User: The target is ModE, a DNA-binding transcriptional regulator from an unclassified member of the Actinomycetota; the sequence may be one domain of it. The binder is a nanobody, and both chains are numbered sequentially.
Target: MPAGPAVGSVLPGHRVWLHADGVRMFGPGTHGLLRHVEETGSLQTAARLMRMSYSKAWHLLRETEEHLGLVLVERHVGGVAGGGTSLTPAGRDLLRRFERFTAEVETAMHDAFKAAFGDWQEAVERPGGSPGPSREAAP
Starting nanobody: QVQLQESGGGLVQAGGSLRLSCAASGSTSSIAGMGWYRQAPGKQREFVAISYITFTSYAGSVKGRFTISRDNAKNTVYLQMNSLEPEDTAVYYCNVVRRLREYWGQGTQVTVSA

A model of the two together, with the target as the first chain:
């Protein structure tokens, strides 16, 4: 039988998005697009980095703005880094909030995983031992 | 709960470099992010950069000139600031995100002379 990955290397995964009444408002795709716009000053470059066409990227942003009732990006002549697109204050605020939200979820998820699976990982990695008690310090 | 110790500010000529550091101590388990904001006189505090566990983020105005890095073993974040311009003059604040709370340093002055 081929060896599988070690139990101690198992990690939790997650994916989060924002929705209202089943309509997706903002998630990993729109987050990535706004990040790249902020970093590059160009929606065309951001779309390329996300492996999507310019027209698809524009459509996604316009849909997101309509759903949220917010303007997230604006065009400029001679923008930074040769672009012509930057985030609005609302777009920057949403980006910061979503990034913090996902980072906090990730931290909580890892804490919960440690609590739920920590002794399981230890027990399976130490054949013949008992879960949990085998990790207690000896005097 | 979290105590922050900032260092590295100062006066530098335009085109020069500075490196800021901020060490977190106290209750430092599960820090989600460590980063920097800045505030120039008469202006609102603005985002500069942050290092989360799995990614980093930069304000567009500093991308390519500033580099954030994080030493998780020491709970320390660094900001390498290159190609400094007079408009980078501000008080720089360390920002730590941990367990649904934000912590802020006292700020360190960075002054870039023309």
């Amino acid at each position: 039988m081929p060896a599988g990955p070690a139990v101690g290397s198992v990690l939790p995964g997650h994916r989060v998005w924002l929705h209202a009444d089943g309509v997706r408002m903002f998630g990993p795709g729109t987050h990535g697009l706004l990040r790249h716009v902020e970093e590059t000053g160009s929606l065309q470059t951001a779309a390329r980095l996300m492996r999507m066409s310019y027209s698809k990227a524009w459509h996604l942003l316009r849909e997101t703005e309509e759903h949220l009732g917010l303007v997230l990006v604006e065009r400029h002549v001679g923008g930074v880094a040769g672009g012509g697109t930057s985030l609005t204050p609302a777009g920057r605020d949403l980006l910061r909030r979503f990034e913090r939200f996902t980072a906090e979820v990730e931290t909580a998820m890892h804490d919960a995983f440690k609590a739920a699976f920590g002794d399981w990982q230890e027990a399976v990695e130490r054949p013949g031992g008992s879960p949990g008690p085998s990790r207690e310090a000896a005097p | 709960q979290v105590q922050l110790q900032e260092s590295g500010g100062g006066l530098v000529q335009a085109g020069g470099s500075l490196r800021l550091s901020c060490a977190a101590s106290g209750s430092t388990s599960s820090i989600a992010g460590m980063g920097w904001y800045r505030q120039a006189p008469g202006k609102q505090r603005e985002f500069v950069a942050i290092s989360y566990i799995t990614f980093t983020s930069y304000a567009g105005s500093v991308k390519g000139r500033f580099t954030i890095s994080r030493d998780n073993a020491k709970n320390t974040v660094y900001l390498q600031m290159n190609s400094l311009e007079p408009e980078d003059t501000a008080v720089y604040y360390c920002n730590v995100v941990r367990r649904l709370r934000e912590y802020w340093g006292q700020g360190t002055q960075v002054t870039v002379s023309a």
The structures and the outcomes here are all computed, not measured, so real binding could turn out differently. The first edit is Glu102Gln, late in CDR3. What does it do?

Model: Predicted affinity falls, so the starting design remains the parent. In the parent, the binder's Glu102 packs against the target's Arg100 and forms a salt bridge with it. Gln102 still packs there, but it is neutral and the salt bridge is gone. That lost charge pairing probably matters most, although hydrogen bonds from Ser57 to Arg96 and from the backbone of Leu100 to Arg100 also disappear. A new backbone bond from Arg99 to Glu104 doesn't make up for it.

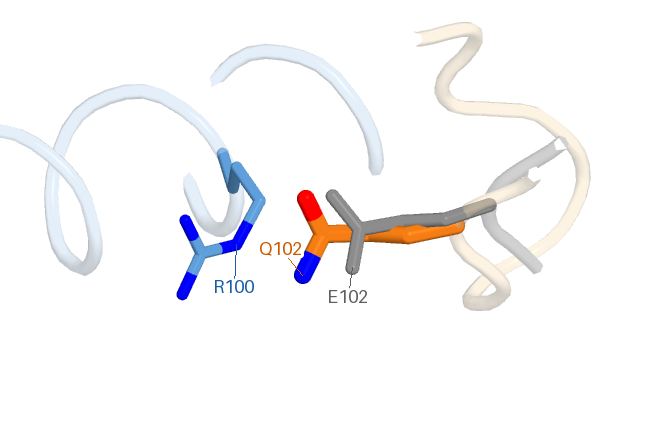
Close-up of Glu102Gln, with the old side chain in gray, the new one in orange and the target's Arg100 in blue. Only one of the repeated predictions is pictured each time, with dashes for its possible hydrogen bonds; only those that persist from model to model count as bonds in the text.

User: Next is a pair: Phe55Leu in CDR2 and Arg98Tyr in CDR3. How does it compare with the parent?

Model: The modelled interface deteriorates badly, and neither edit is kept. Phe55 had packed on the target's Glu99, while Arg98 only grazed Glu104. The model doesn't settle on a reliable placement for the pair, so there are no new contacts to read. Leucine lacks phenylalanine's aromatic ring, and tyrosine lacks arginine's positive charge near an acidic residue. Either loss could contribute, and this round can't separate them.

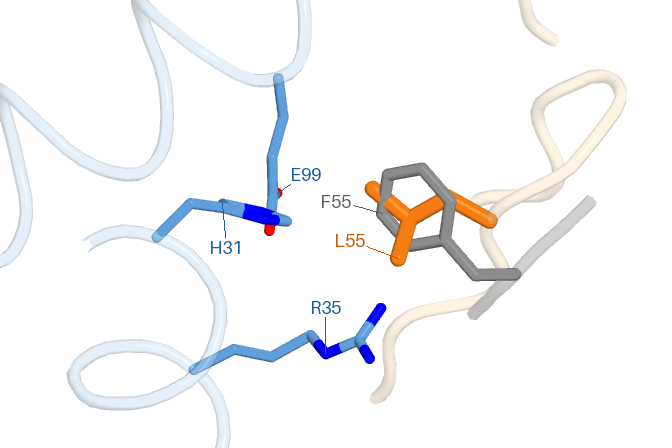
Close-up of Phe55Leu, with His31, Arg35 and Glu99 of the target.

User: What about Thr54Ser, a small edit in CDR2?

Model: Predicted affinity rises, and Thr54Ser is carried forward into a new parent. Thr54 had packed on the target's Glu106; Ser54 hydrogen-bonds to it instead, and neighbouring Ile53 now packs on the same residue. Serine keeps the hydroxyl but drops a methyl group, so a likely reason is that the smaller side chain lets a polar contact replace simple packing.

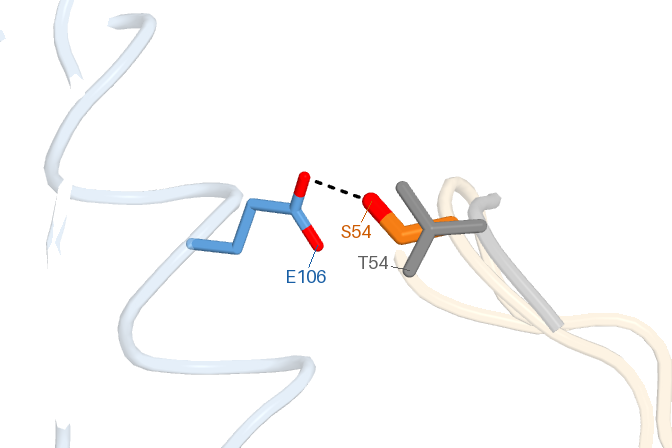
Close-up of Thr54Ser beside the target's Glu106.

User: On that parent, Ala32Lys in CDR1 is combined with Arg99His in CDR3. What happens?

Model: Predicted affinity decreases sharply, and the parent stands. Ala32 had packed on the target's Ala103, and Arg99 had made only slight contact with Glu104 and Asp111. No dependable pose emerges for the double variant. Lysine is much bulkier than alanine and brings a charge to a spot where a small side chain had packed on another alanine, which may be part of the trouble. The histidine may matter as well; the two effects are entangled.

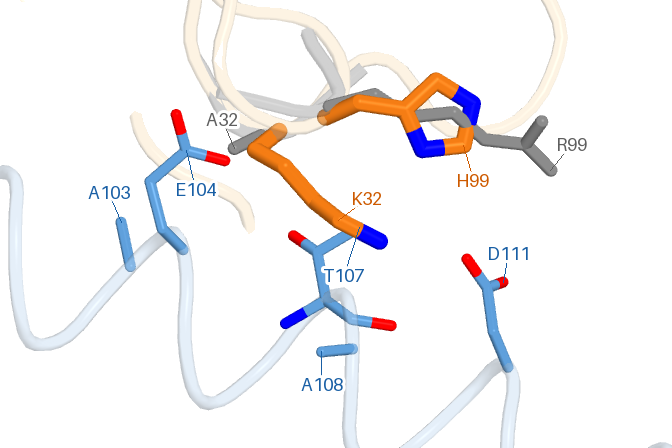
Ala32Lys and Arg99His laid onto the earlier design's pose, near Ala103, Glu104, Thr107, Ala108 and Asp111 of the target.

User: Then take position 99 alone: Arg99Tyr.

Model: The modelled interface again deteriorates by a large margin, so Arg99 stays. Its contacts with the target's Glu104 and Asp111 are light, yet replacing it leaves the model without a trustworthy pose. Both target residues are acidic, so the likely cost is the positive charge, which tyrosine doesn't carry. That is an inference, since the contacts alone wouldn't predict so large a drop.

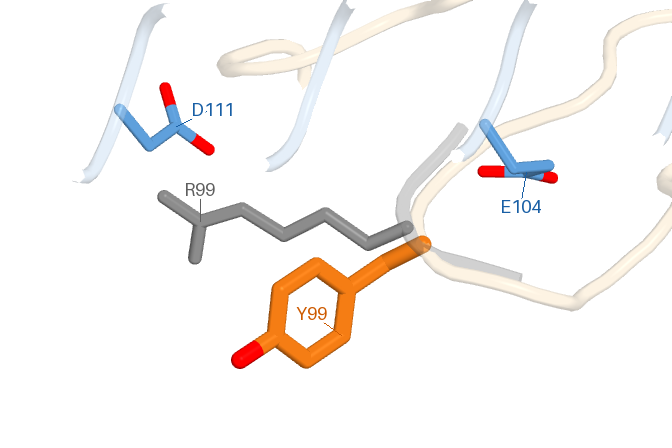
Close-up of Arg99Tyr, with Glu104 and Asp111 of the target.

User: Two more CDR3 edits come together: Val97Tyr and Leu100Met. Do they help or hurt?

Model: Predicted affinity increases, and both edits join Thr54Ser in the new parent. Val97 had packed on the target's Arg100 and Glu104; Tyr97 packs on Arg100 only. Met100 keeps its predecessor's packing on Glu104 and the backbone hydrogen bond to it, and adds a backbone bond to Arg100. Glu102 no longer packs on Arg100, though their salt bridge remains. Tyrosine's broad aromatic face may suit the arginine, but the gain belongs to the pair, with no way to divide it.

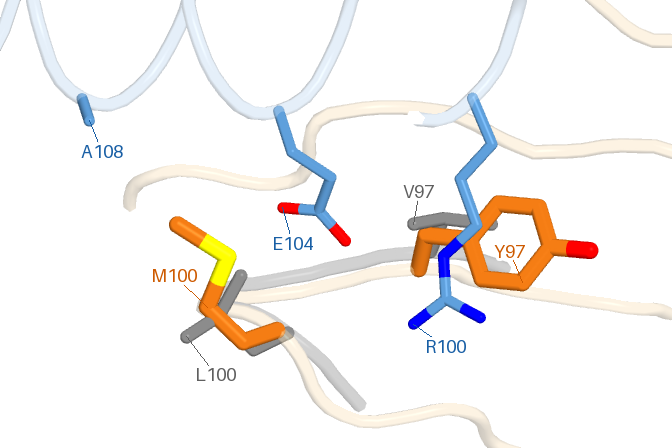
Close-up of Val97Tyr and Leu100Met, with Arg100, Glu104 and Ala108 of the target.

User: Now Arg98Tyr returns, this time with Glu102Gly.

Model: Predicted affinity falls steeply, and the parent is unchanged. Arg98 had only brushed the target's Glu104, while Glu102 held the salt bridge to Arg100. Glycine has no side chain with which to make that bridge, and tyrosine removes a positive charge near Glu104. The pose is too uncertain to show what replaces these contacts, and the two losses can't be weighed separately.

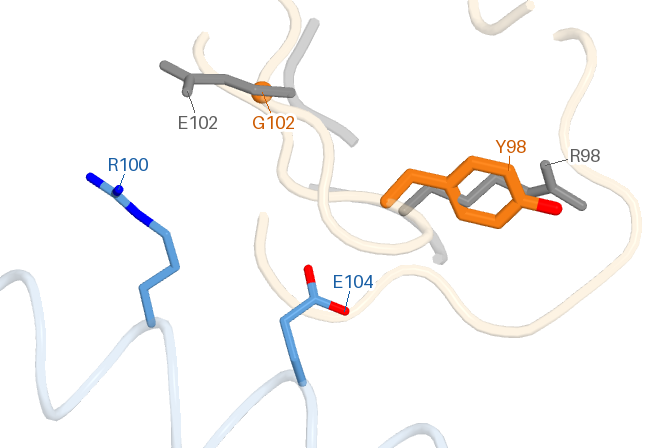
Close-up of Arg98Tyr and Glu102Gly, with Arg100 and Glu104 of the target.

User: Back in CDR2, what does Ser57Ile do?

Model: The modelled interface deteriorates, so Ser57 is retained. Serine had hydrogen-bonded to the target's Glu99; isoleucine can only pack against it. A greasy side chain is probably a poor trade for a polar one beside an acid. The salt bridge between Glu102 and Arg100 is also missing from this model, so the damage isn't confined to position 57.

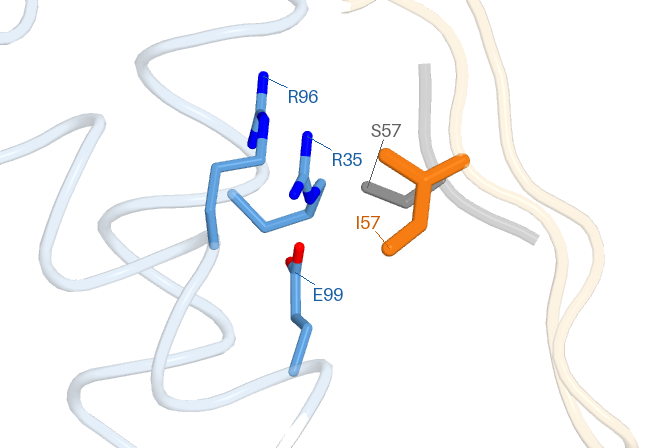
Close-up of Ser57Ile, with Arg35, Arg96 and Glu99 of the target.

User: The next round pairs Ile53Leu in CDR2 with Tyr97Asp in CDR3.

Model: Predicted affinity drops far below the parent's, and neither edit is adopted. Ile53 had packed on the target's Glu106, and Tyr97 on Arg100. The variant has no pose firm enough to interpret. Aspartate could in principle attract an arginine, but it is small and has no aromatic surface for packing, which may be why it fails here. Ile53Leu is a milder change, though its share is unknown.

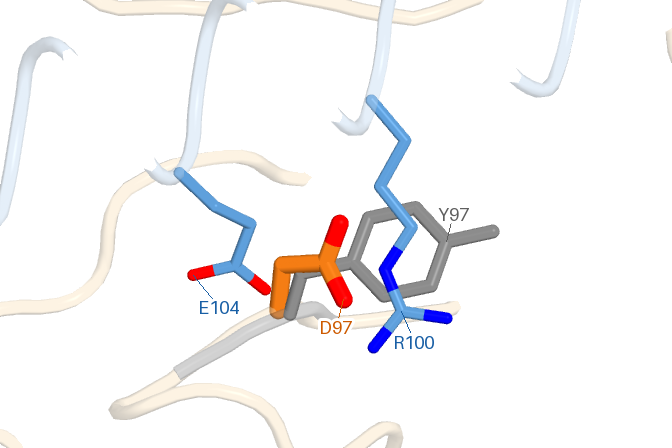
Tyr97Asp laid onto the earlier design's pose, with Arg100 and Glu104 of the target.

User: And Tyr52Leu, also in CDR2?

Model: Predicted affinity decreases greatly, and Tyr52 stays. This tyrosine packs on three target residues at once: Glu99, Arg100 and Ala103. With leucine, the model no longer gives a placement it can stand behind. Leucine is smaller and has neither the ring nor the hydroxyl, so it probably can't cover the same surface. As a single edit, this points directly at Tyr52.

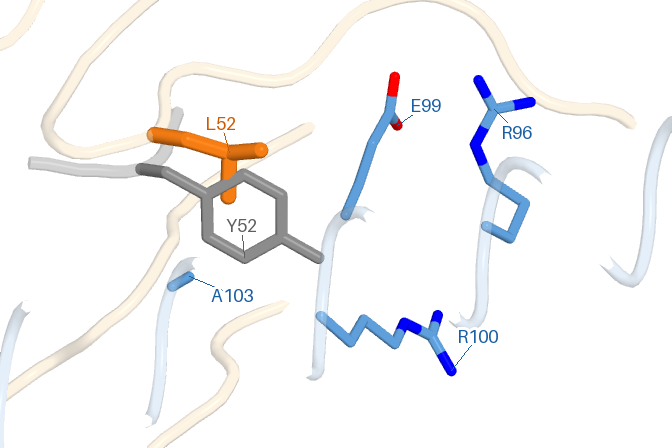
Close-up of Tyr52Leu, with Arg96, Glu99, Arg100 and Ala103 of the target.

User: Position 98 is now edited alone, as Arg98Ser.

Model: The modelled interface deteriorates, plainly but less drastically than in the rounds that included Arg98Tyr. The parent keeps its arginine. Both arginine and serine make only marginal contact with the target's Glu104, but the salt bridge from the binder's Glu102 to Arg100 is lost. Removing a positive charge near an acidic residue may add to the cost.

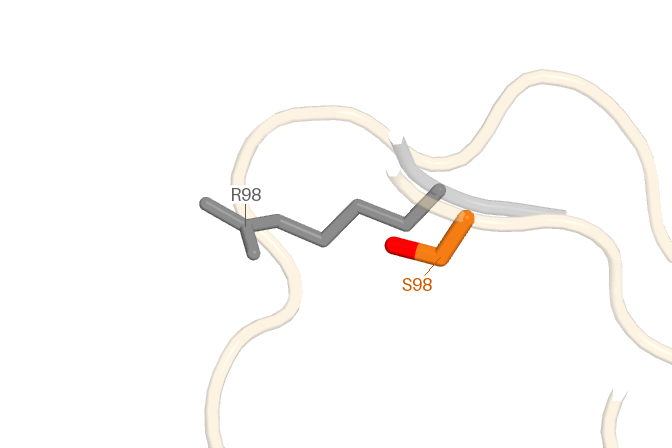
Close-up of Arg98Ser, where no target residue is close enough to be drawn.

User: What of Tyr58Leu, at the end of CDR2?

Model: Predicted affinity stays about level, so the parent is kept. Tyr58 lies at the margin, just reaching the target's Glu38; Leu58 does much the same and also grazes Arg96. The backbone hydrogen bond from Met100 to Arg100 disappears, with no clear effect on the outcome. A side chain that contributes so little contact is probably easy to exchange.

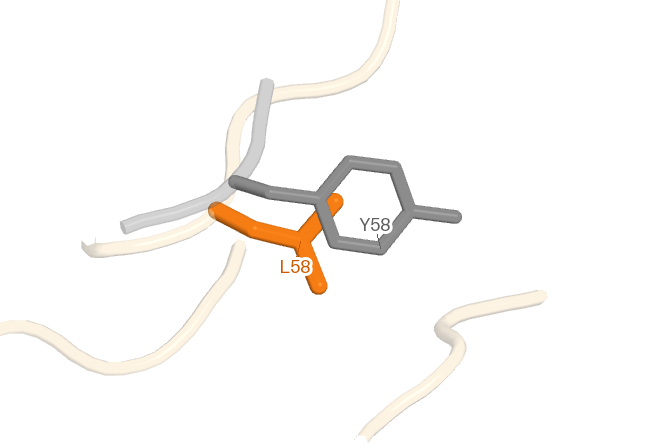
Close-up of Tyr58Leu, where no target residue is close enough to be drawn.

User: Does Tyr58Phe, which keeps the ring, behave differently?

Model: Hardly: the modelled interface neither improves nor deteriorates noticeably, and Tyr58 remains. Phe58 lightly touches Glu38 and Arg96, as leucine did. The backbone of Gly60 gains a hydrogen bond to Glu38, while Met100 again loses its backbone bond to Arg100. Neither the hydroxyl nor the ring seems important here.

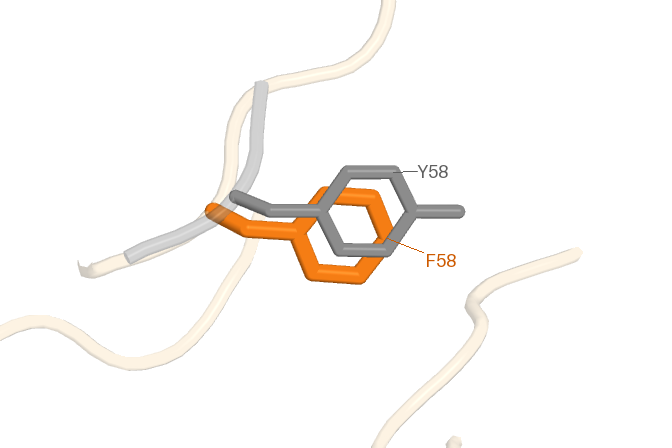
Close-up of Tyr58Phe, where no target residue is close enough to be drawn.

User: Next, two neighbouring CDR2 residues both become tyrosine: Ser54Tyr and Phe55Tyr.

Model: Predicted affinity falls a long way, and both edits are dropped. Ser54 had hydrogen-bonded to the target's Glu106, and Phe55 had packed on Glu99. The new pose is too unsure to say what the tyrosines do. Tyrosine is far larger than serine, so crowding at position 54 is a plausible cause, but Phe55Tyr can't be cleared.

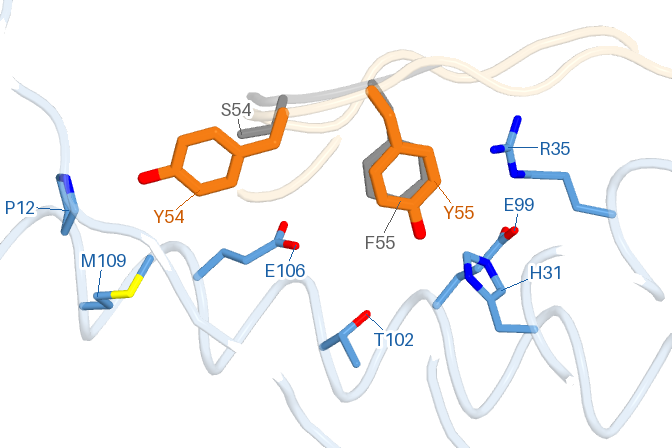
Close-up of Ser54Tyr and Phe55Tyr, with Pro12, His31, Arg35, Glu99, Thr102, Glu106 and Met109 of the target.

User: Arg99Tyr is tried again on the current parent, now with Arg101Asn.

Model: The modelled interface deteriorates, though not as severely as when Arg99Tyr was tested alone on the earlier parent. The arginines stay. Tyr99 still skims Glu104 and Asp111, and Asn101 still skims Arg100 and Glu104, so the listed contacts don't explain the drop. Losing two positive charges near acidic residues is a possible reason.

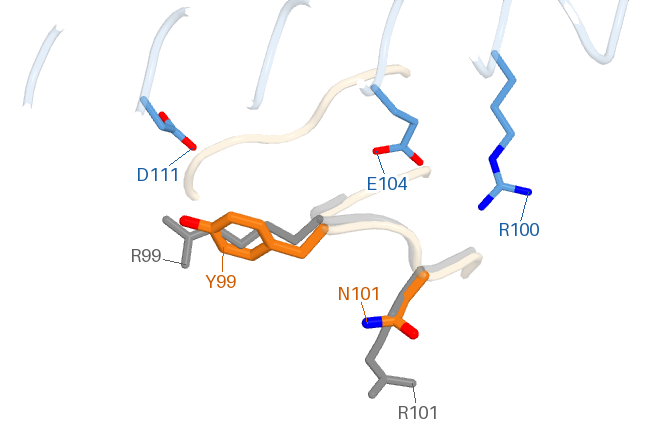
Close-up of Arg99Tyr and Arg101Asn, with Arg100, Glu104 and Asp111 of the target.

User: And Thr56Tyr in CDR2 together with Tyr97Met in CDR3?

Model: Predicted affinity falls, and the parent holds. Thr56 had no steady contact with the target; Tyr56 gains only a faint one with Arg35. Met97 still packs on Arg100, as Tyr97 did. Methionine lacks the aromatic ring, which may weaken that packing, but the contacts don't settle which edit is responsible.

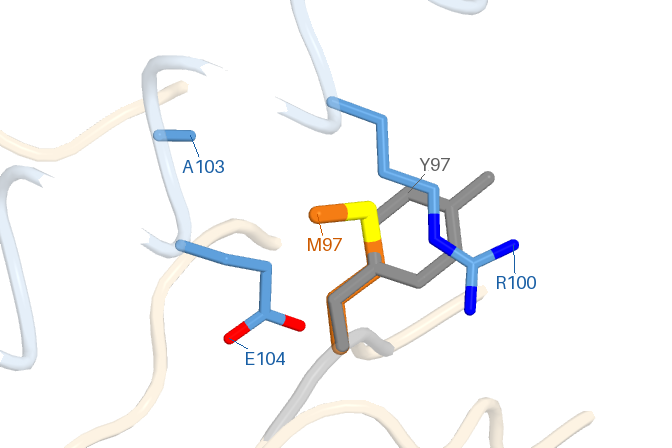
Close-up of Tyr97Met, with Arg100, Ala103 and Glu104 of the target.

User: Which design comes out best, and what does this target want from a binder?

Model: The best design carries Thr54Ser, Val97Tyr and Leu100Met, and its predicted affinity is far above the starting nanobody's. The model is moderately confident in its interface.
Final nanobody: QVQLQESGGGLVQAGGSLRLSCAASGSTSSIAGMGWYRQAPGKQREFVAISYISFTSYAGSVKGRFTISRDNAKNTVYLQMNSLEPEDTAVYYCNVYRRMREYWGQGTQVTVSA

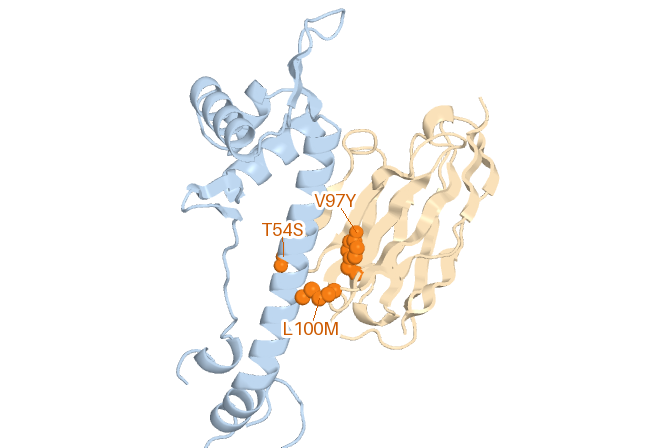
The whole final complex, with the target in pale blue, the binder in pale orange and the side chains that differ from the start as orange spheres.

The target offers a helical surface where acidic residues sit among arginines, and the predictions favor a binder that answers both. In CDR2, they favor tyrosine at 52, spread over Glu99, Arg100 and Ala103. They favor small, polar serines at 54 and 57, which hydrogen-bond to Glu106 and Glu99; isoleucine at 57 does worse. Phe55 packs on Glu99 and is best left alone, though its replacements were tested only alongside other edits.

In CDR3, an acid at 102 pairs with Arg100, and even neutral glutamine costs affinity in the model. Tyrosine at 97 and methionine at 100 work as a pair, with their separate merits unresolved. Arginines at 98 and 99 are worth keeping despite their light contacts, probably for their charge near Glu104 and, for Arg99, Asp111.

Position 58 tolerates leucine or phenylalanine, so it has room for change. Ser30, which hydrogen-bonds to Asp111, and Phe47, which packs on Arg96, were never varied, so their importance is untested. What the predictions advise against is stripping charge from CDR3, trading Tyr52 for a smaller greasy residue, and, more tentatively, putting bulk at 54 or a lysine at 32.